# Mutations in a minibinder against *Vibrio* citrate lyase holo-[acyl-carrier protein] synthase

The target was citrate lyase holo-[acyl-carrier protein] synthase from *Vibrio*.

Target sequence: MYSGPTISLQQLLTSREERAEKQRAWSRELAAPLVSFTINMVGPIKRNQIAKTAFDHGIHAIKDACVLHDIEIKRAQATDNDAGYQMLFCMANIEALYLKKIMLAIEETHPLGRLFDIDVIDSKGVLLSRDDFELVRRRCLICDEQAKVCARTQAHSLQQLIEKMSEMVNELDSK

Starting binder sequence: SVIRRLIELLKPFLTPEQQKPLRPVERMVDAGEPAHETLGHLLDAAFYFGVSKDVYYDNYEEAINQ

Here is the predicted structure of the unmutated complex.
Amino acid sequence: MYSGPTISLQQLLTSREERAEKQRAWSRELAAPLVSFTINMVGPIKRNQIAKTAFDHGIHAIKDACVLHDIEIKRAQATDNDAGYQMLFCMANIEALYLKKIMLAIEETHPLGRLFDIDVIDSKGVLLSRDDFELVRRRCLICDEQAKVCARTQAHSLQQLIEKMSEMVNELDSK
Amino acid sequence: SVIRRLIELLKPFLTPEQQKPLRPVERMVDAGEPAHETLGHLLDAAFYFGVSKDVYYDNYEEAINQ
Repeated sequence: MYSGPTISLQQLLTSREERAEKQRAWSRELAAPLVSFTINMVGPIKRNQIAKTAFDHGIHAIKDACVLHDIEIKRAQATDNDAGYQMLFCMANIEALYLKKIMLAIEETHPLGRLFDIDVIDSKGVLLSRDDFELVRRRCLICDEQAKVCARTQAHSLQQLIEKMSEMVNELDSK
Repeated sequence: SVIRRLIELLKPFLTPEQQKPLRPVERMVDAGEPAHETLGHLLDAAFYFGVSKDVYYDNYEEAINQ
């Protein structure tokens, strides 16, 4: 499950910079809202089966939401490398603020939603900020307590976080 | 700055060796890089060392309120 290539932190940060540059390039070219999707994977192994499975579920959820809300996917590009799994969508026929609300609903209601990182960039290239709704969903991944309490106690290790993520993914796939 | 306060709040969750890679993020702050890009880099470093998203955002809220 948590097996794959190790990436250095420097390489990971370089990958983030490359992703941001691609987002800016698409914003300049397309002048339309973008959806950037990655997985909140912990640890130095980003390209692993837990992340892959969560990514595939998230892509399916985003595409289903687009069908439900008559959102046109104008362009889509997946990236799969040692930094993990990334998707960039360009959406048409939708206002960015409404698109943001739909994406937040996925993160809040999907069984794996706590593993998703779905960003919305408006047609002018501006990242839309999250609202108070994120504070409610910040409960600890493992123990469903407020993050502040969990952080103060340092109740969870990297291994515990990985095991919980693996359990969430495996449970969904067994259904 | 808010980002510098967040870095200090996160340090207790990191070993001294894990804190050294935060220097590039501090340089982004000094260079005036966009805040959301700088925070994204900090989040990547935190996740890399096993700090959860919940811990990160709880301390970010604290940094804003100081």

All structures and mutational effects were computed, and none was measured in the laboratory.

## D44→L

D44→L, in helix 3 of the binder, ranked far lower than the starting design, which remained the incumbent, or best design so far. The aspartate had rested against target L12, L13 and R16 and formed a salt bridge with that arginine. With leucine, the binder could not be placed reliably on the target. Leucine might seem a natural partner for the target's leucines, but it cannot balance an arginine's charge, so the carboxylate was probably an important anchor.

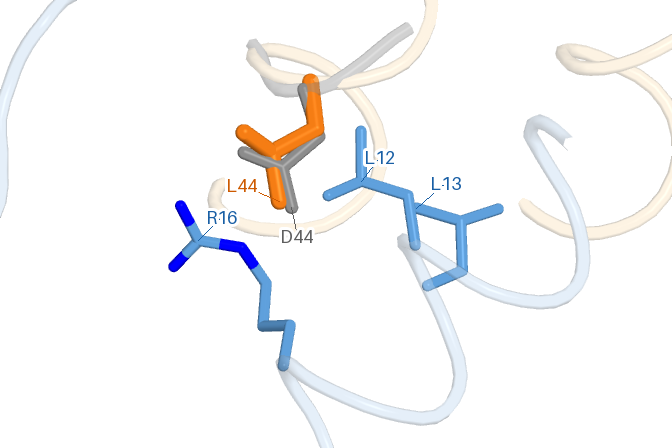
D44→L laid onto the earlier pose, with the old side chain gray, the new one orange, and target L12, L13 and R16 blue. Throughout, dashed lines are the polar contacts of just the one model drawn; the text follows the consensus of the predictions, so the two can differ.

## F47→Q

The helix 3 mutation F47→Q brought a large predicted gain and was carried forward. Phenylalanine had lain against target N40. Glutamine gave up that packing but kept the main-chain hydrogen bond to target G43. Elsewhere, binder K53 gained contact with target N40 and a salt bridge to target D117. A flexible, polar side chain may have suited this target loop better than a rigid ring, letting nearby binder residues settle in.

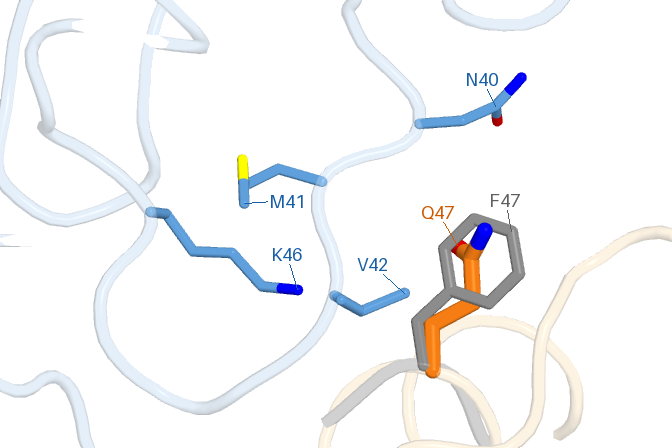
F47→Q beside target N40, M41, V42 and K46.

## I64→K

I64→K, in helix 4, was far inferior by the score and was dropped. Neither side chain made lasting contact with the target, yet the binder shifted. Its Q47 came against target N40 and M41, while its D44, S52 and K53 lost their packing with target L12, L161 and N40, respectively. The contacts at position 64 did not explain this movement.

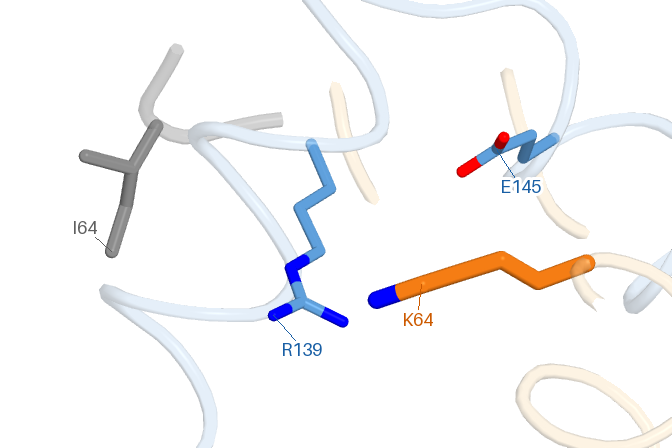
I64→K near target R139 and E145, with the old binder laid onto the new pose.

## Y57→D

Y57→D, also in helix 4, was predicted to be helpful and joined F47→Q in the incumbent. Tyrosine had only grazed target R138, whereas aspartate formed a salt bridge with it. This target loop is rich in arginine, so a negative charge in its vicinity plausibly served better than a loosely engaged aromatic ring.

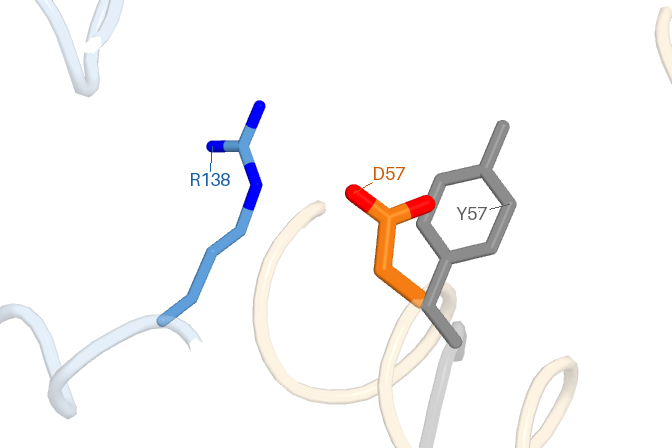
Y57→D next to target R138.

## Y48→M

The variant with Y48→M in helix 3 ranked lower, so tyrosine stayed. Its ring had fitted against target I7, S8, L9 and P44, and it had hydrogen-bonded to the backbone of I7. Methionine lost that bond and the S8 contact. Farther along the helix, binder E37 lost its salt bridge to target R24, and binder H41 parted from target E17. A broad, rigid ring may have steadied the helix in a way that a flexible chain could not.

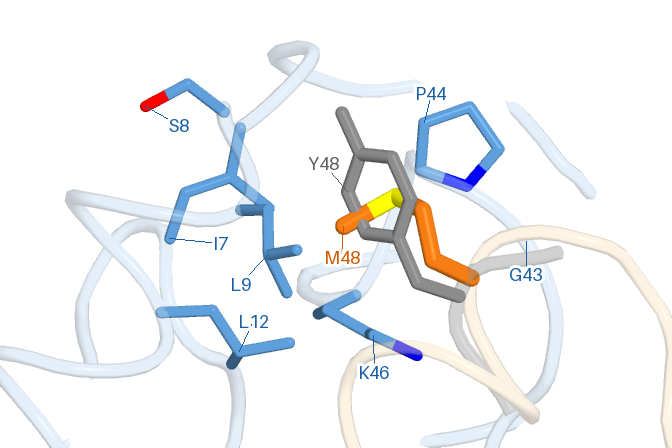
Y48→M among target residues including I7, S8, L9 and P44.

## Y60→F

Y60→F, in helix 4, left the ranking essentially unchanged and was not adopted. Tyrosine had brushed target D131, and phenylalanine leaned on target D132 instead. The hydroxyl appeared dispensable, and a nonpolar ring against an aspartate presumably offered little in return.

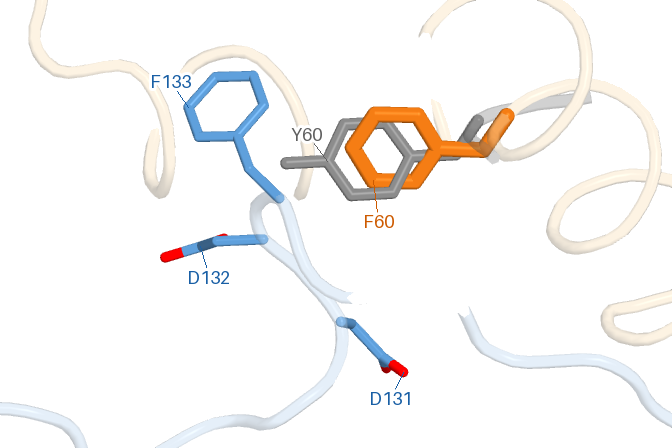
Y60→F alongside target D131, D132 and F133.

## N59→E

A predicted loss followed from N59→E in helix 4, and the incumbent stood. Asparagine had scarcely reached target A151, while glutamate made a salt bridge with target R152. Binder F13, D54 and E61 also gained contacts, with target R152, A147 and S129, respectively. However, binder S52 left target L161, and binder K53 left target N40, although it also escaped the like charge of target R138. The rearrangement may have cost more than the new salt bridge supplied.

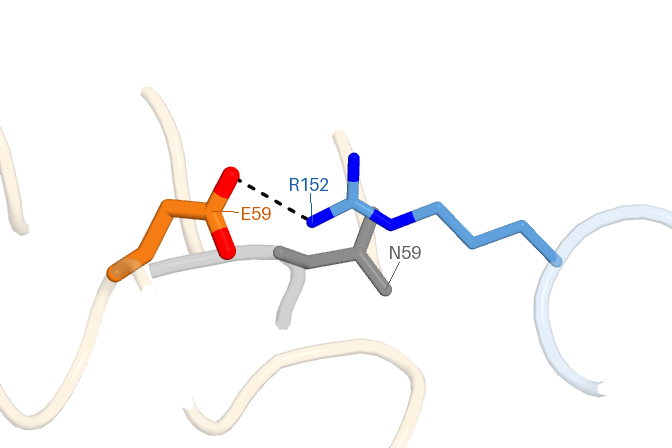
N59→E and target R152, with the old binder laid onto the new pose.

## H41→R

H41→R, in helix 3, was predicted to be harmless but offered no advantage, and histidine was retained. Histidine had contacted target L13 and E17, with a hydrogen bond to the latter. Arginine kept only the L13 contact and formed no salt bridge with E17, despite their opposite charges. The link to E17 therefore seemed to matter little by itself.

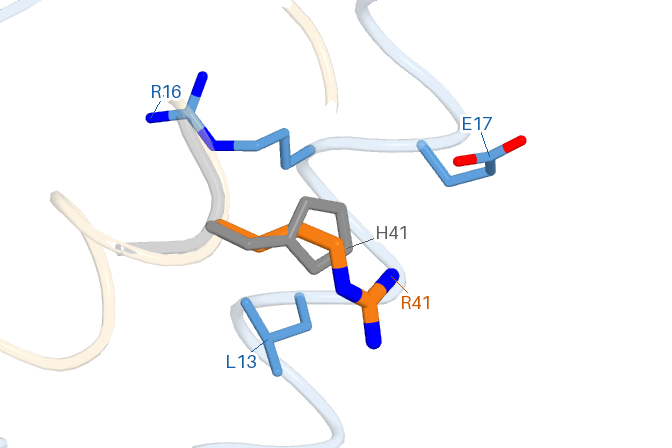
H41→R facing target L13, R16 and E17.

## F13→Q

With F13→Q in helix 1, the variant ranked about level with the incumbent and was set aside. Phenylalanine had covered target A151 and A155, and glutamine still reached A151. A large hydrophobic side chain was apparently unnecessary against these small residues.

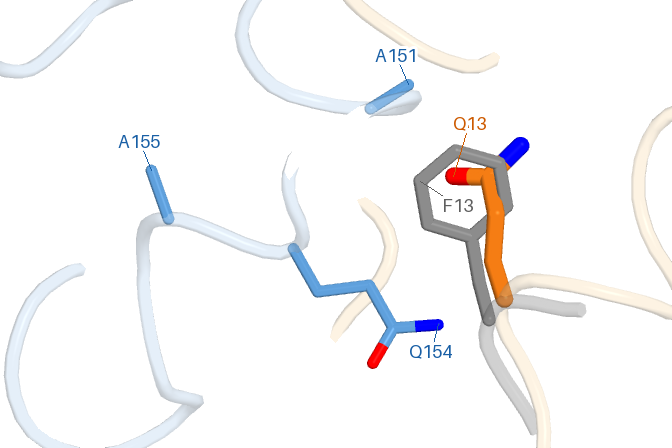
F13→Q near target A151, Q154 and A155.

## D58→H

D58→H, in helix 4, gave neither a predicted gain nor a loss and was not kept. Histidine preserved the packing against target K148 and A151 but gave up the aspartate's salt bridge to target R137. Binder E62 also lost its pairing with target K148, while binder F13 gained contact with target Q154. These salt bridges may have been worth little, as is common where water competes for charged groups.

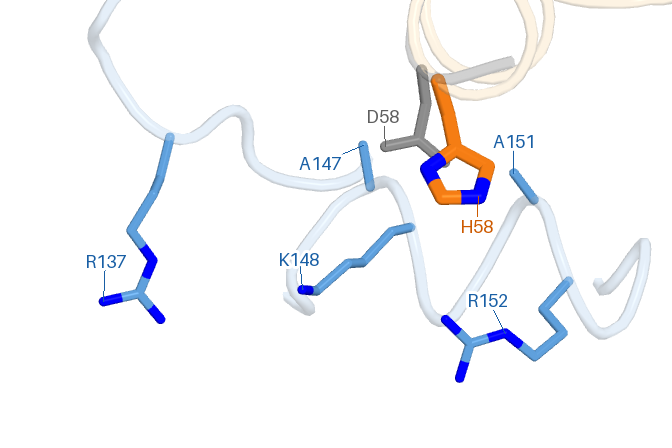
D58→H with target R137, A147, K148, A151 and R152.

## D57→E

Lengthening the helix 4 acid with D57→E made no appreciable difference to the score, so aspartate remained. Glutamate lost the salt bridge to target R138 and only skimmed target R137. Binder D58 and E62 lost their salt bridges too, while binder K53 moved away from target R138 and binder F13 met target Q154. The earlier benefit of Y57→D thus probably reflected general charge complementarity, or removal of the tyrosine, more than one particular ion pair.

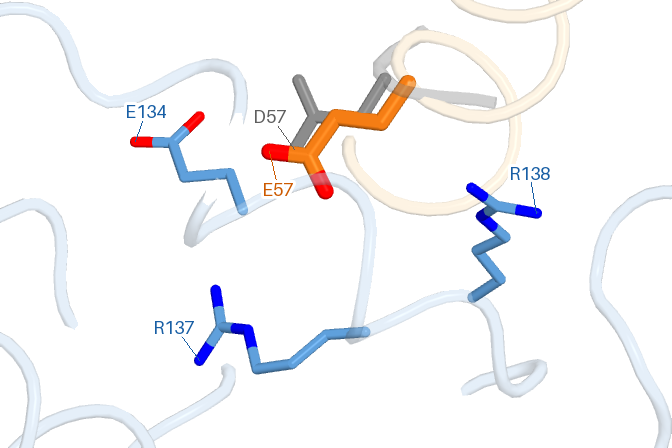
D57→E beside target E134, R137 and R138.

## D54→A

The helix 4 mutation D54→A ranked about the same as the incumbent, which was retained. Aspartate had formed a salt bridge with target R114 and a hydrogen bond to the backbone of target L141. Alanine made only glancing contact with target R138, R139, C140 and A147. The contacts alone did not explain this tolerance, though the aspartate's bonds may only just have repaid the cost of stripping water from its charge.

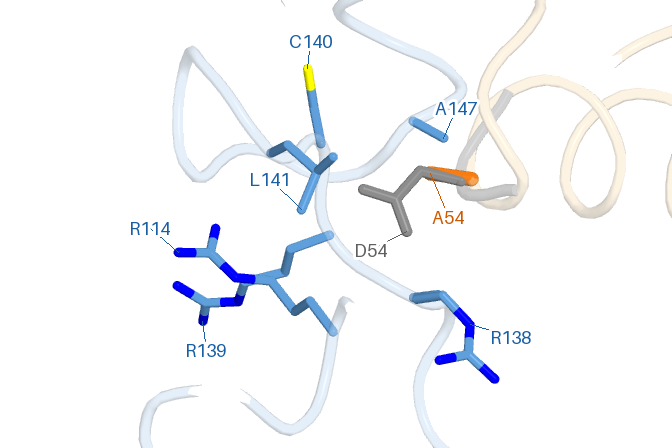
D54→A amid target R114, R138, R139, C140, L141 and A147.

## Y48→F

Y48→F, in helix 3, was neutral by the score and did not displace the incumbent. Phenylalanine lost the hydrogen bond to the backbone of target I7 but preserved the packing against target I7, S8, L9 and P44. Because this mutation removed only the hydroxyl, it suggested that the methionine variant had suffered mainly from losing the ring.

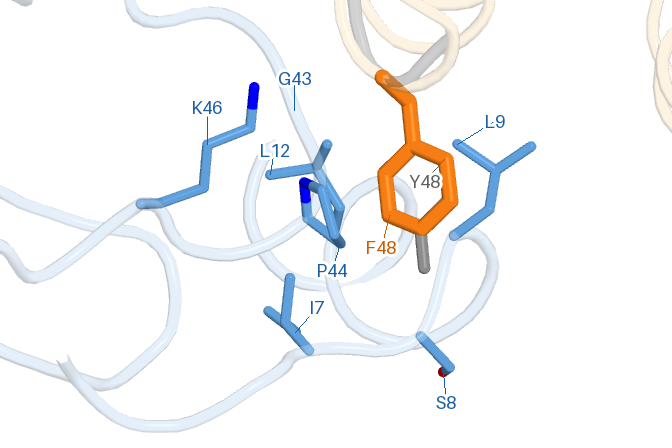
Y48→F against target residues including I7, S8, L9 and P44.

## Y48→H

At the same position, Y48→H was predicted to be very harmful and was discarded. Histidine still met target L9 and P44, but the tyrosine's contacts with target I7 and S8 disappeared, as did a salt bridge between binder E61 and target R137. Aromatic character alone seemed insufficient, since histidine's ring is smaller and more polar. Together, the variants here pointed to a need for a broad, largely hydrophobic ring.

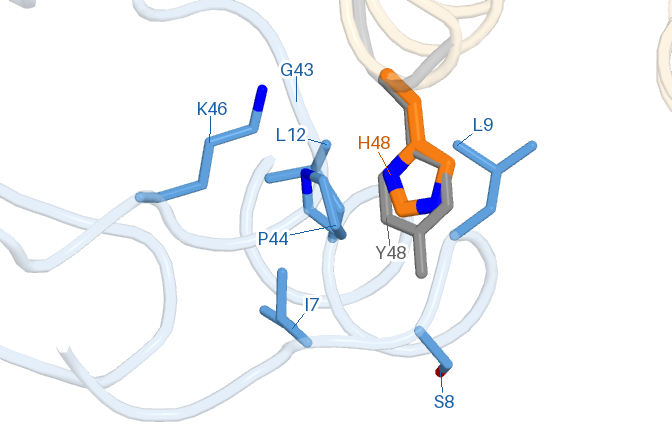
Y48→H surrounded by target I7, S8, L9, L12, G43, P44 and K46.

## A45→T

A45→T, in helix 3, was superior by the score, and this variant became the incumbent. Both alanine and threonine sat against target L9, so no new partner accounted for the gain. The larger, branched threonine may simply have filled the space beside that leucine more snugly.

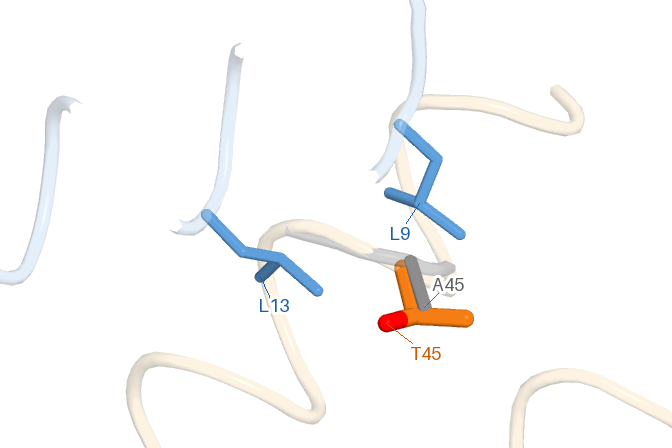
A45→T next to target L9 and L13.

## D58→I

The variant carrying D58→I in helix 4 roughly tied with the incumbent, and aspartate stayed. Isoleucine kept the packing against target A147 and K148 but lost the salt bridge to target R137 and the hydrogen bond to the K148 backbone. As with histidine, maintaining surface contact appeared to be enough here, even without the negative charge.

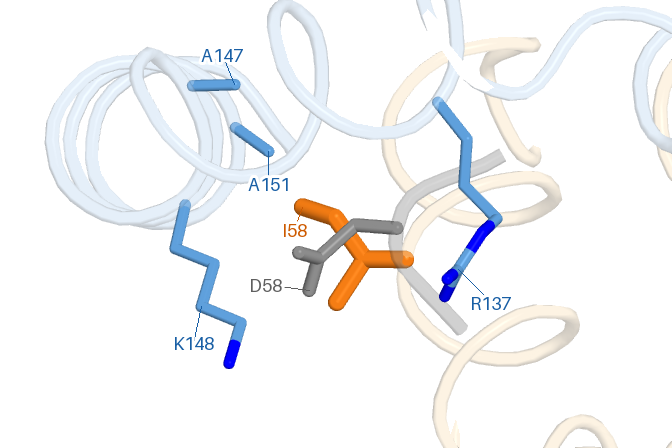
D58→I near target R137, A147, K148 and A151.

## Q47→F

Q47→F, which restored the starting residue in helix 3, ranked lower, so glutamine was kept. In the incumbent, glutamine had hydrogen-bonded to target N40. Phenylalanine replaced that bond with packing, while the main-chain bond to target G43 persisted. The preference for glutamine therefore held with T45 and D57 present in the binder, supporting the inference that this loop favored a polar neighbor.

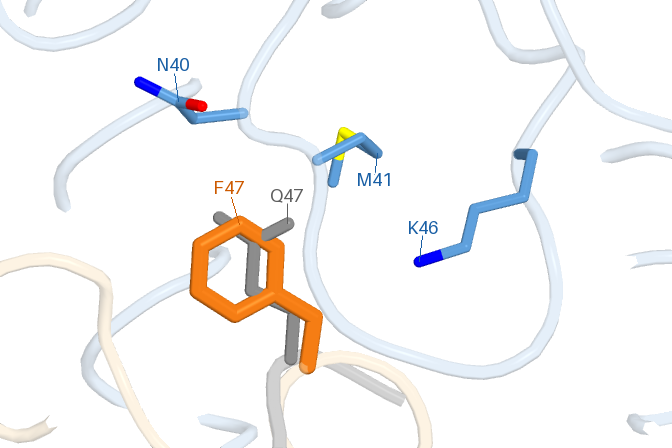
Q47→F beside target N40, M41 and K46.

## The design with A45→T/F47→Q/Y57→D

The best design overall carried A45→T/F47→Q/Y57→D. It ranked far higher than the start, and its interface was predicted with confidence.

Final binder sequence: SVIRRLIELLKPFLTPEQQKPLRPVERMVDAGEPAHETLGHLLDTAQYFGVSKDVYDDNYEEAINQ

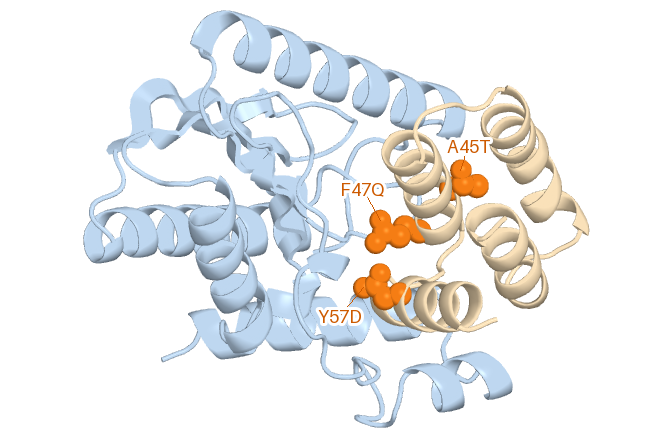
The final complex, with the target pale blue, the binder pale orange, and the side chains changed by A45→T/F47→Q/Y57→D as orange spheres.

## What the predictions favored

Binder helix 3 appeared to carry the core of the interface. The predictions favored aspartate at position 44, paired with target R16, and tyrosine or phenylalanine at 48, spread across target I7, S8, L9 and P44. They preferred threonine to alanine at 45, against target L9, and glutamine to phenylalanine at 47, beside target N40.

Binder helix 4 faced a positively charged surface and did better with an acid at position 57, whether aspartate or glutamate. Its individual salt bridges seemed less important, since positions 54 and 58 each tolerated losing their charge. Binder positions 13, 41 and 60 also accepted the replacements tried, although these neutral mutations were never combined.

The predictions argued against leucine at binder position 44, phenylalanine at 47, methionine and especially histidine at 48, glutamate at 59, and lysine at 64. The last two showed that neither a new salt bridge nor a lack of direct contact made a mutation safe, as both came with lost packing elsewhere in the modelled interface.